Interviewer: What surface of the target does this binder cover?

Designer: A largely helical face of a DUF3077 domain-containing protein from Pseudomonas, where hydrophobic side chains lie among charged ones. The minibinder, 79 residues long, rests two helices against it. All the structures and outcomes here are computed predictions, not measurements.

Interviewer: The target sequence is: MHPKNNTTASSAQESVLASLLVTRVSEFSPVSGGSLFAVVEGISCGDAMNVASASLSSAEALLGDLVADGDSVHQAYAIRALVREAKALIDSSVVSVELAEGAR

The starting binder is: NEIIDNPDYDDPEVVKQLQLILLEMLKAIMQGIKDFLKEEKENPNLKALKKHLKKAQKIAKKFLKIQSKLKEELKKKAS

The two are predicted to dock like this:
């Protein structure tokens, strides 16, 4: 007689979390008529965080160049854009975790 | 932190110290993302996932506030 498998509840938990841990819309780059860009909804939060990490790595490299080579307004603009994008990805995932917390 | 609160943007040493502080903030944001990815992979705990992202979110907000001010000051110098 087999011992009863208790993984069914854990599998159901993982399936619910997978459906809830997707991005929500997160707008950025505001202009007078609204925001130019948004993180689309429905992307894995893990994938979104991998993209955010890559953007921040690029921002880190550019900022390291500014520290070494002095000030450049063009590089400052590029750093801001990369970190804005990363923040929007983070924001889109915070909303999902908060919604998942409330659904429980 | 006195440099963050009222920086003397005319002093090149203050600008350099501000850039170093911003660099450390980037590293802290990336650490928060790394911690989220590790927690998500191992056995997701919703409280831990939220904590890691909220920490990263807070630091990213502060980074952008400081960096936007620095960008505006660099723009003044270029004009």
């Amino acid at each position: 007689m087999h011992p009863k498998n208790n993984t069914t509840a854990s599998s159901a938990q993982e399936s619910v979390l997978a459906s809830l841990l997707v991005t929500r819309v997160s707008e950025f780059s505001p202009v007078s008529g609204g925001s130019l860009f948004a993180v689309v909804e429905g992307i894995s939060c893990g994938d979104a965080m991998n993209v955010a990490s890559a953007s921040l790595s690029s921002a880190e490299a550019l900022l390291g160049d500014l520290v070494a080579d002095g000030d450049s307004v063009h590089q400052a603009y590029a750093i801001r854009a990369l970190v804005r994008e990363a923040k929007a990805l983070i924001d889109s995932s915070v909303v999902s975790v908060e919604l998942a917390e409330g659904a429980r | 932190n006195e440099i963050i609160d009222n920086p003397d943007y005319d002093d090149p040493e203050v600008v350099k110290q501000l850039q170093l502080i911003l660099l450390e903030m980037l590293k802290a944001i990336m650490q928060g993302i790394k911690d989220f990815l590790k927690e998500e992979k191992e056995n997701p705990n919703l409280k831990a996932l939220k904590k890691h992202l909220k920490k990263a979110q807070k630091i990213a907000k502060k980074f952008l506030k400081i960096q936007s001010k620095l960008k505006e000051e660099l723009k003044k110098k270029a004009s």

The first replacement in the binder is L to E at position 23, where the leucine rests against target E60 and L63. What is the predicted binding outcome?

Designer: An improvement, so this mutant becomes the template, the best design so far and the basis for further replacements. E23 still touches target L63, and binder K27 now meets target E60. A polar residue may suit this spot, but E23 also sits near the like charge of E60, so the contacts don't fully explain the gain.

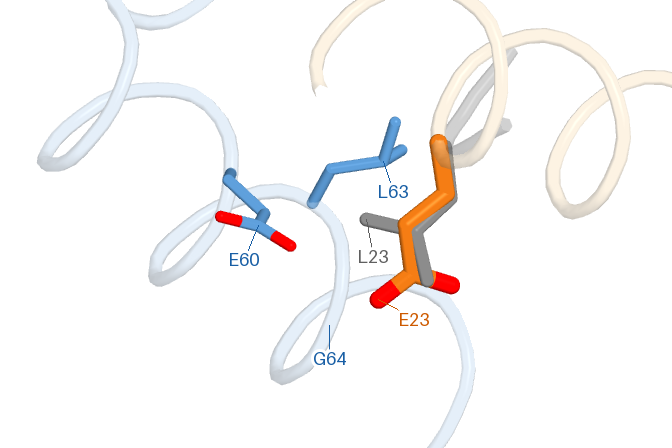
L to E at position 23, with the old side chain gray, the new one orange, and target E60, L63 and G64 blue. In every panel, a dashed line is a polar contact in that particular model; some don't hold up in repeat predictions, and the text doesn't count them.

Interviewer: Evaluate E to M at position 23, P to T at 44, N to Y at 45 and Q to I at 67. On the target, E23 touches L63, P44 touches A18, N45 has no stable partner, and Q67 hydrogen-bonds to the A76 backbone.

Designer: A far worse binder, as predicted. It docks differently, with M23 against target K87 and D91, and I67 against target C45, M49 and V97. Losing the hydrogen bond may contribute, but no replacement is isolated.

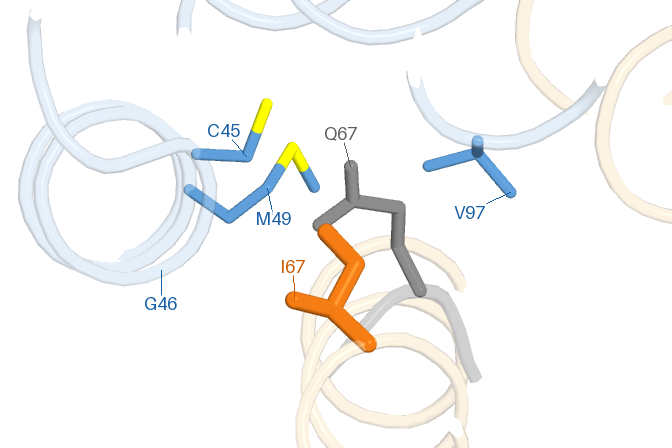
Q to I at position 67 near target C45, M49 and V97, with the old binder overlaid on the new pose.

Interviewer: Binder Q19 touches target V67. Does Q to L at position 19 give better affinity than the template has?

Designer: No, poorer predicted affinity. The leucine contacts target L63 as well as V67, so the contacts don't explain the decline. Extra hydrophobic contact is no guarantee of improvement.

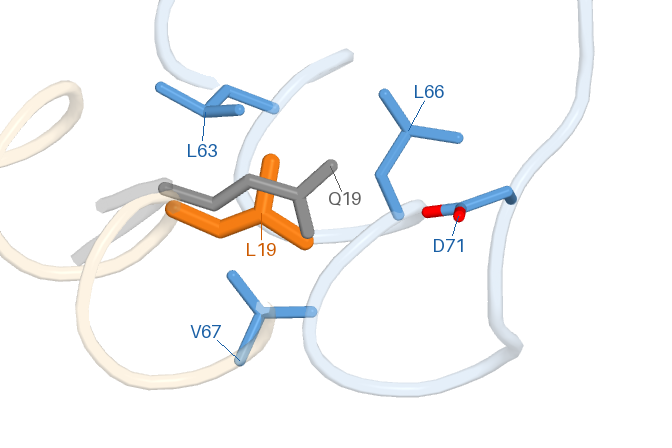
Q to L at position 19 beside target L63, L66, V67 and D71.

Interviewer: What comes of A to E at position 60, where the alanine sits against target K87?

Designer: A large reduction in predicted binding, and the binder can't be placed reliably. Glutamate beside lysine sounds attractive, but there is probably room only for a small side chain.

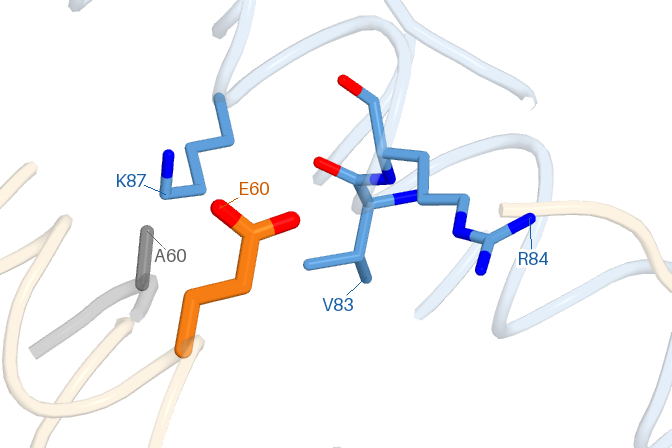
A to E at position 60, overlaid on the template's pose near target V83, R84 and K87.

Interviewer: Evaluate L to Q at position 22, F to H at 36, A to V at 60 and F to L at 63. L22 grazes target L63, F36 meets target C45 and M49, A60 meets target K87, and F63 lies on target I79 and V83.

Designer: A far worse binder in the prediction. It shifts to another arrangement, with binder V60 and L63 both on target M49. Lost aromatic packing or crowding at 60 could be responsible.

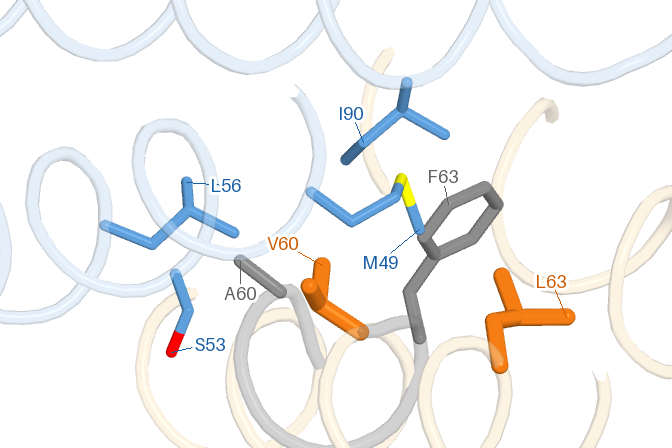
A to V at position 60 and F to L at 63 near target M49, S53 and I90, with the old binder overlaid on the new pose.

Interviewer: Binder L74 has no consistent contact with the target. Does L to F at position 74 improve affinity?

Designer: No, predicted affinity is about equal, and the template stays. The ring reaches target D71, V73 and A76, apparently adding little by itself.

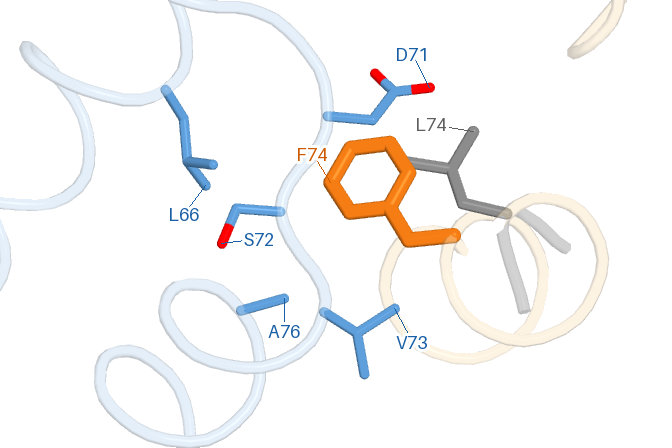
L to F at position 74 near target D71, V73 and A76, with the old binder overlaid on the new pose.

Interviewer: What follows from K to R at position 16 with L to F at 22, 53 and 64? K16 and L22 only brush the target. L53 sits on target M49, S93 and V94, and L64 on target V83, R84 and K87.

Designer: A large reduction in expected binding, with no dependable placement. The rings may be too bulky where leucines already fit, though the individual effects can't be separated.

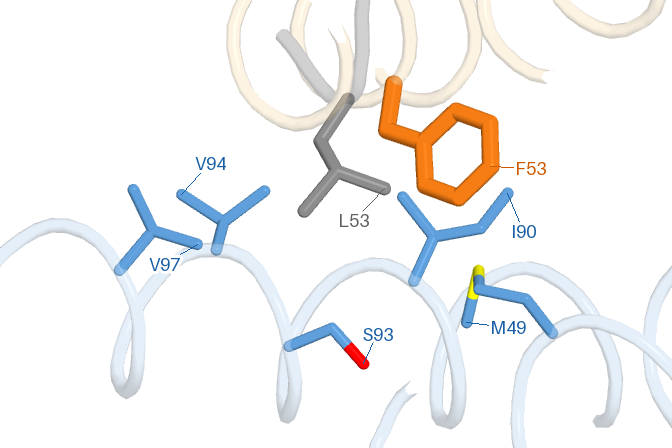
L to F at position 53, overlaid on the template's pose near target M49, S93 and V94.

Interviewer: Evaluate L to Y at position 46, Q to I at 57, K to E at 61 and K to L at 71. L46 touches target L17, A100 and E101, and K61 touches target K87. Q57 and K71 hydrogen-bond to target D91 and Y77, respectively.

Designer: A far worse binder, as modelled. It sits differently, and none of the new residues holds a contact. Removing packing and hydrogen bonds together plausibly unseats the second helix.

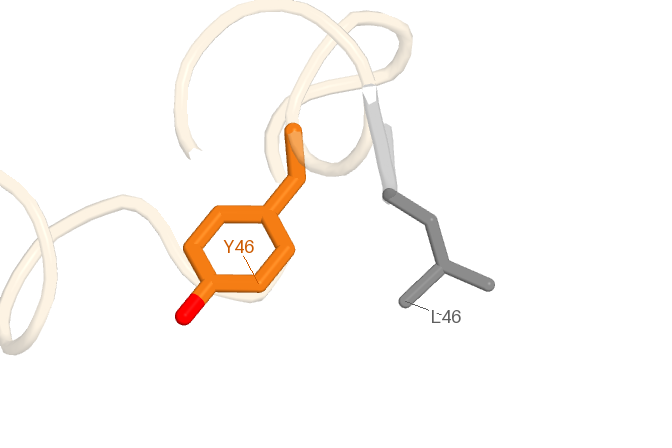
L to Y at position 46, with the old binder overlaid on the new pose and no target residue near enough to draw.

Interviewer: Binder K50 lies on target V97 and forms a salt bridge with target E101. Does K to E at position 50 improve affinity?

Designer: No, far poorer predicted affinity, and no convincing bound arrangement. The charge reversal probably turns attraction into repulsion near target E98 and E101.

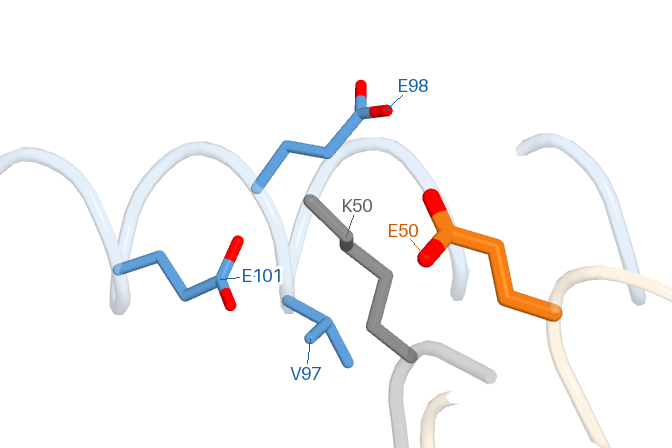
K to E at position 50, overlaid on the template's pose near target V97, E98 and E101.

Interviewer: What about K to V at position 16, L to T at 22, I to K at 33 and K to R at 50? K16 and L22 graze the target, I33 nestles among target M49, A52, S53 and I90, and K50 pairs with target E101.

Designer: A large reduction in computed binding. The binder shifts, although R50 bridges to target E98 and E101. K33 keeps target M49 and hydrogen-bonds to target N50, but loses the other packing. A charge in that mostly nonpolar site is a plausible, unproven cause.

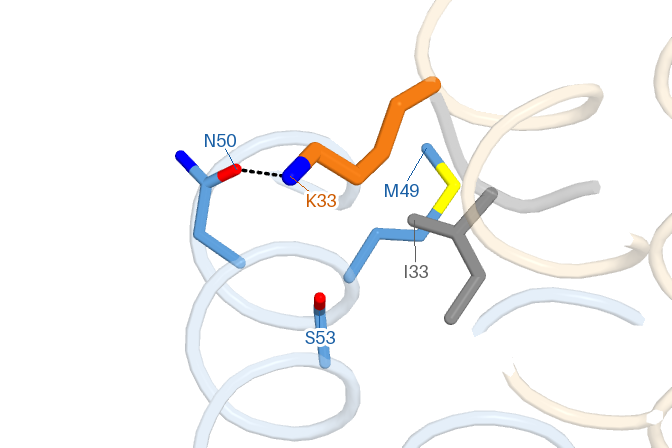
I to K at position 33 near target M49, N50 and S53, with the old binder overlaid on the new pose.

Interviewer: Evaluate K to N at position 71. The lysine hydrogen-bonds to target Y77 and lies against the like-charged target R80.

Designer: Predicted to be equivalent, so it isn't kept. The asparagine touches target A76 and Y77 and hydrogen-bonds to the A76 backbone, while binder Q67 loses its bond there. The changes may cancel.

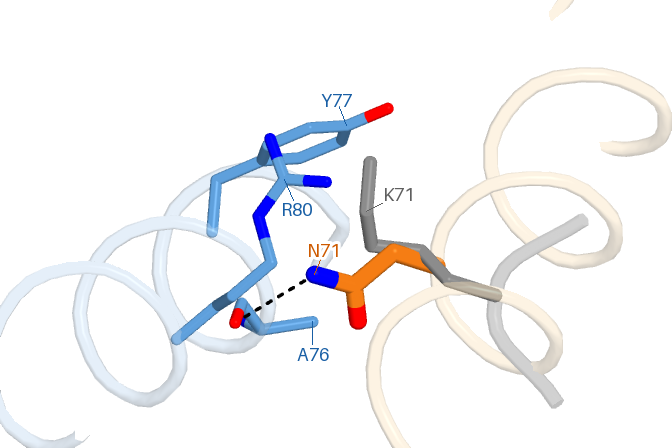
K to N at position 71 beside target A76, Y77 and R80.

Interviewer: Take E to M at position 23, M to I at 30, Q to I at 57 and L to Q at 64. E23 touches target L63; M30, target L56, S57 and E60; Q57, target I90 and D91; and L64, target V83, R84 and K87. Is affinity better?

Designer: No, predicted affinity is far poorer. The helices roughly trade sites, with I30 on target R80, V83 and R84, and I57 on target L56 and E60. Losing the hydrogen bond at 57 or the hydrophobic side chain at 64 may contribute.

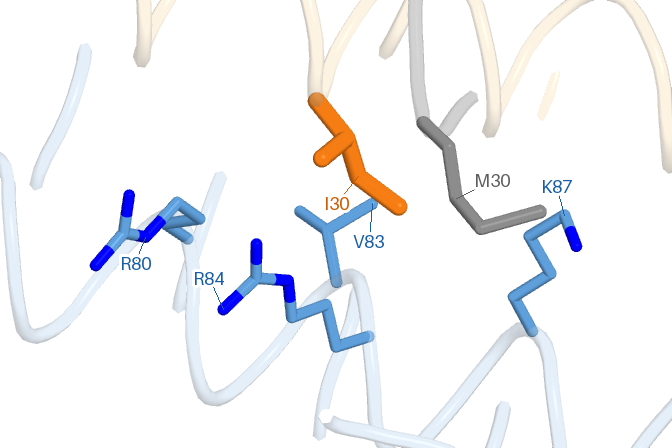
M to I at position 30 near target R80, V83 and R84, with the old binder overlaid on the new pose.

Interviewer: What is the outcome of E to L at position 40, S to D at 68, K to Y at 71 and L to F at 74? E40 skims target G46, S68 skims target R80, K71 meets target Y77 and R80, and L74 lacks a regular partner.

Designer: An improvement in predicted binding, making this mutant the template. L40 touches target A18, and D68 forms salt bridges with target R80 and R84. Y71 covers target V73, A76, Y77 and R80, while F74 reaches target D71, V73 and A76. Better charge matching around the arginines may help, but no single replacement earns the credit, and F74 alone makes little difference.

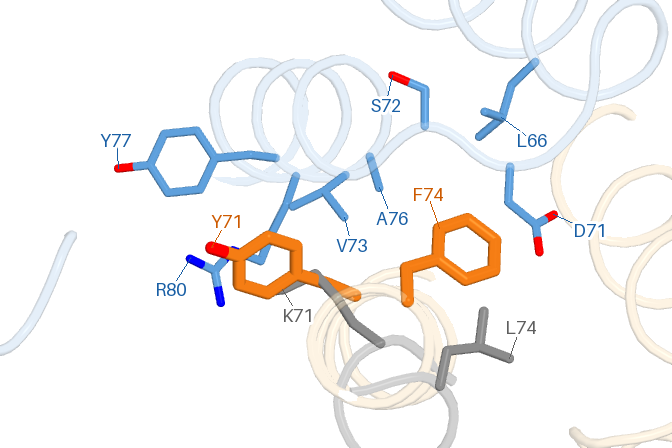
K to Y at position 71 and L to F at 74 beside target D71, V73, A76, Y77 and R80.

Interviewer: Evaluate Q to K at position 19, F to Y at 36, P to G at 44 and K to E at 61. Q19 now touches target L63 and L66, F36 target M49, and P44 target S15 and A18. K61 just reaches target K87.

Designer: Equivalent in the prediction, so the template stands. K19 gains a salt bridge with target D71 and hydrogen bonds to the target backbone. Y36 keeps target M49, E61 meets target K87, and G44 makes only faint contact. Gains may offset losses.

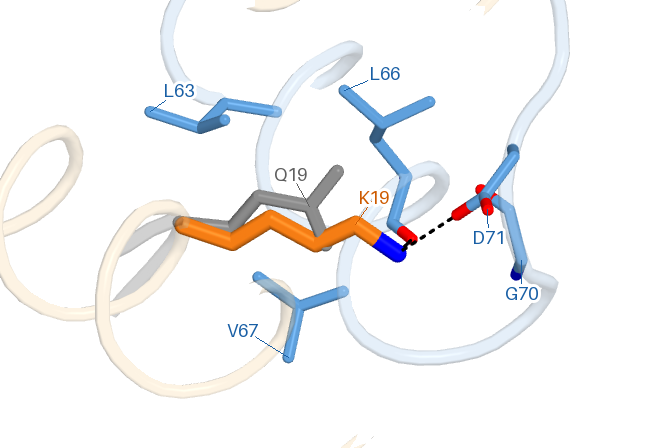
Q to K at position 19 beside target L66, V67, G70 and D71.

Interviewer: Consider K to I at position 16, L to Y at 37, K to D at 61 and Y to V at 71. K16 touches target V67, L37 touches target G46 and M49, K61 grazes target K87, and Y71 covers the patch around target Y77. Does affinity improve?

Designer: No, expected affinity is about equal. I16 scarcely reaches target V67, Y37 meets target G46 and N50, and D61 meets target K87. V71 retains target A76, Y77 and R80, suggesting that a ring isn't essential there.

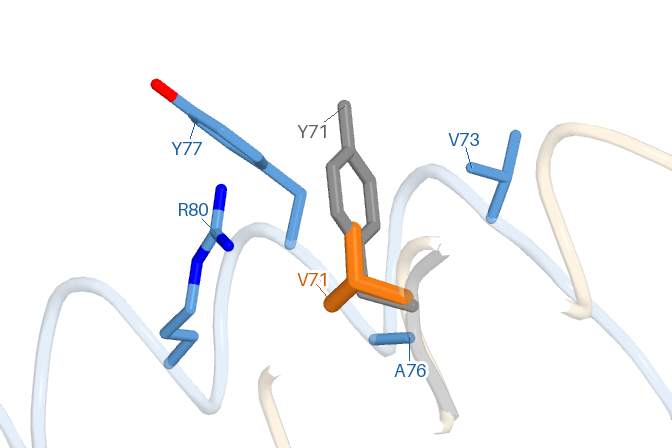
Y to V at position 71 beside target V73, A76, Y77 and R80.

Interviewer: What does E to Q at position 23 do, where the glutamate leans on target L63?

Designer: No meaningful shift in predicted binding. Glutamine keeps that contact, so the earlier gain over leucine may reflect polarity more than negative charge.

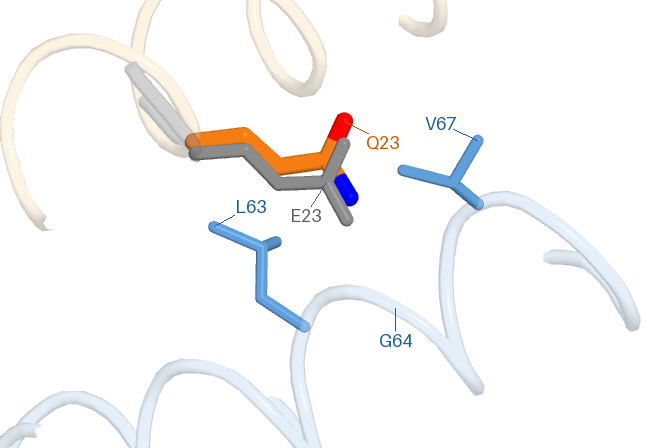
E to Q at position 23 beside target L63, G64 and V67.

Interviewer: Evaluate L to T at position 49, where the leucine lightly brushes target A18, L21 and V97.

Designer: Equivalent, as modelled. Threonine only grazes target V97, and this position probably contributes little to the interface.

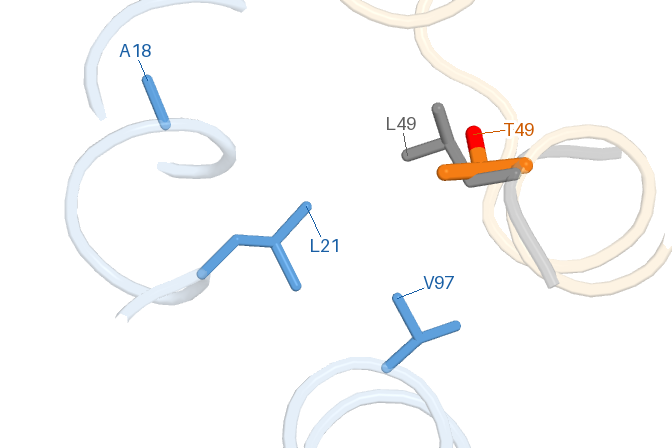
L to T at position 49 near target A18, L21 and V97.

Interviewer: Binder M30 lies across target L56, S57 and E60. Does M to I at position 30, by itself, improve affinity?

Designer: No, computed affinity is about equal. Isoleucine keeps only target L56, which may be enough. This replacement alone is therefore unlikely to explain the large loss in the earlier mutant containing it.

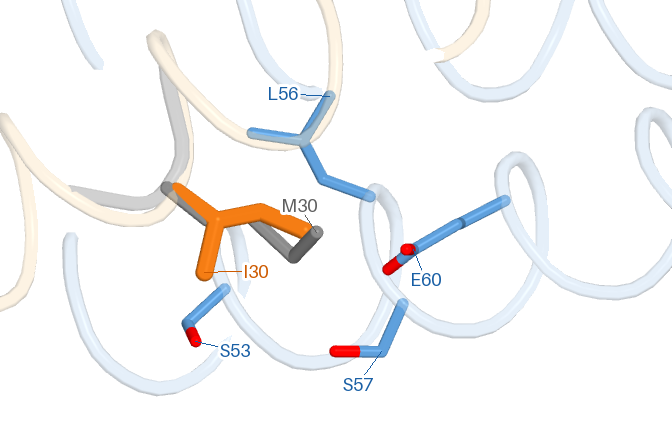
M to I at position 30 beside target S53, L56, S57 and E60.

Interviewer: Which design is best overall?

Designer: The one with L to E at position 23, E to L at 40, S to D at 68, K to Y at 71 and L to F at 74. It is predicted to bind far better than the starting design, with a confidently modelled interface.

Its sequence is: NEIIDNPDYDDPEVVKQLQLILEEMLKAIMQGIKDFLKELKENPNLKALKKHLKKAQKIAKKFLKIQDKLYEEFKKKAS

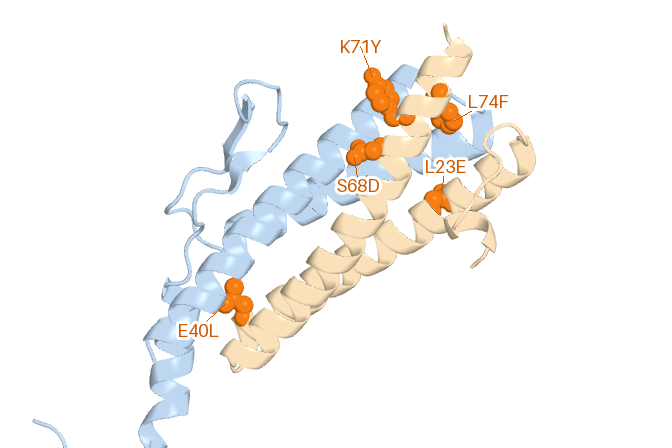
The final complex, with the target pale blue, the binder pale orange, and side chains that differ from the start as orange spheres.

Interviewer: What does this target want from a binder?

Designer: The predictions favor a hydrophobic stripe on each helix. Binder L26, I29, M30, I33, F36 and L37 cover the target helix bearing M49, L56 and L63, while binder L53, F63 and L64 reach target V94, I79 and V83. They also favor a small residue at 60 and a polar one at 23.

Around that core, they favor matched charges: binder K50 and K54 facing target E101 and E98, and binder D68 facing target R80 and R84. Binder Q57 and Q67 supply hydrogen bonds, and an uncharged side chain at 71 covers target A76 and Y77. The benefit at 40, 68, 71 and 74 appears only in combination.

The predictions argue against glutamate at 50 or 60 and leucine at 19. Less certainly, because these come in combined mutants, they disfavor lysine at 33, larger rings at 53 and 64, and isoleucine in place of the glutamines at 57 and 67.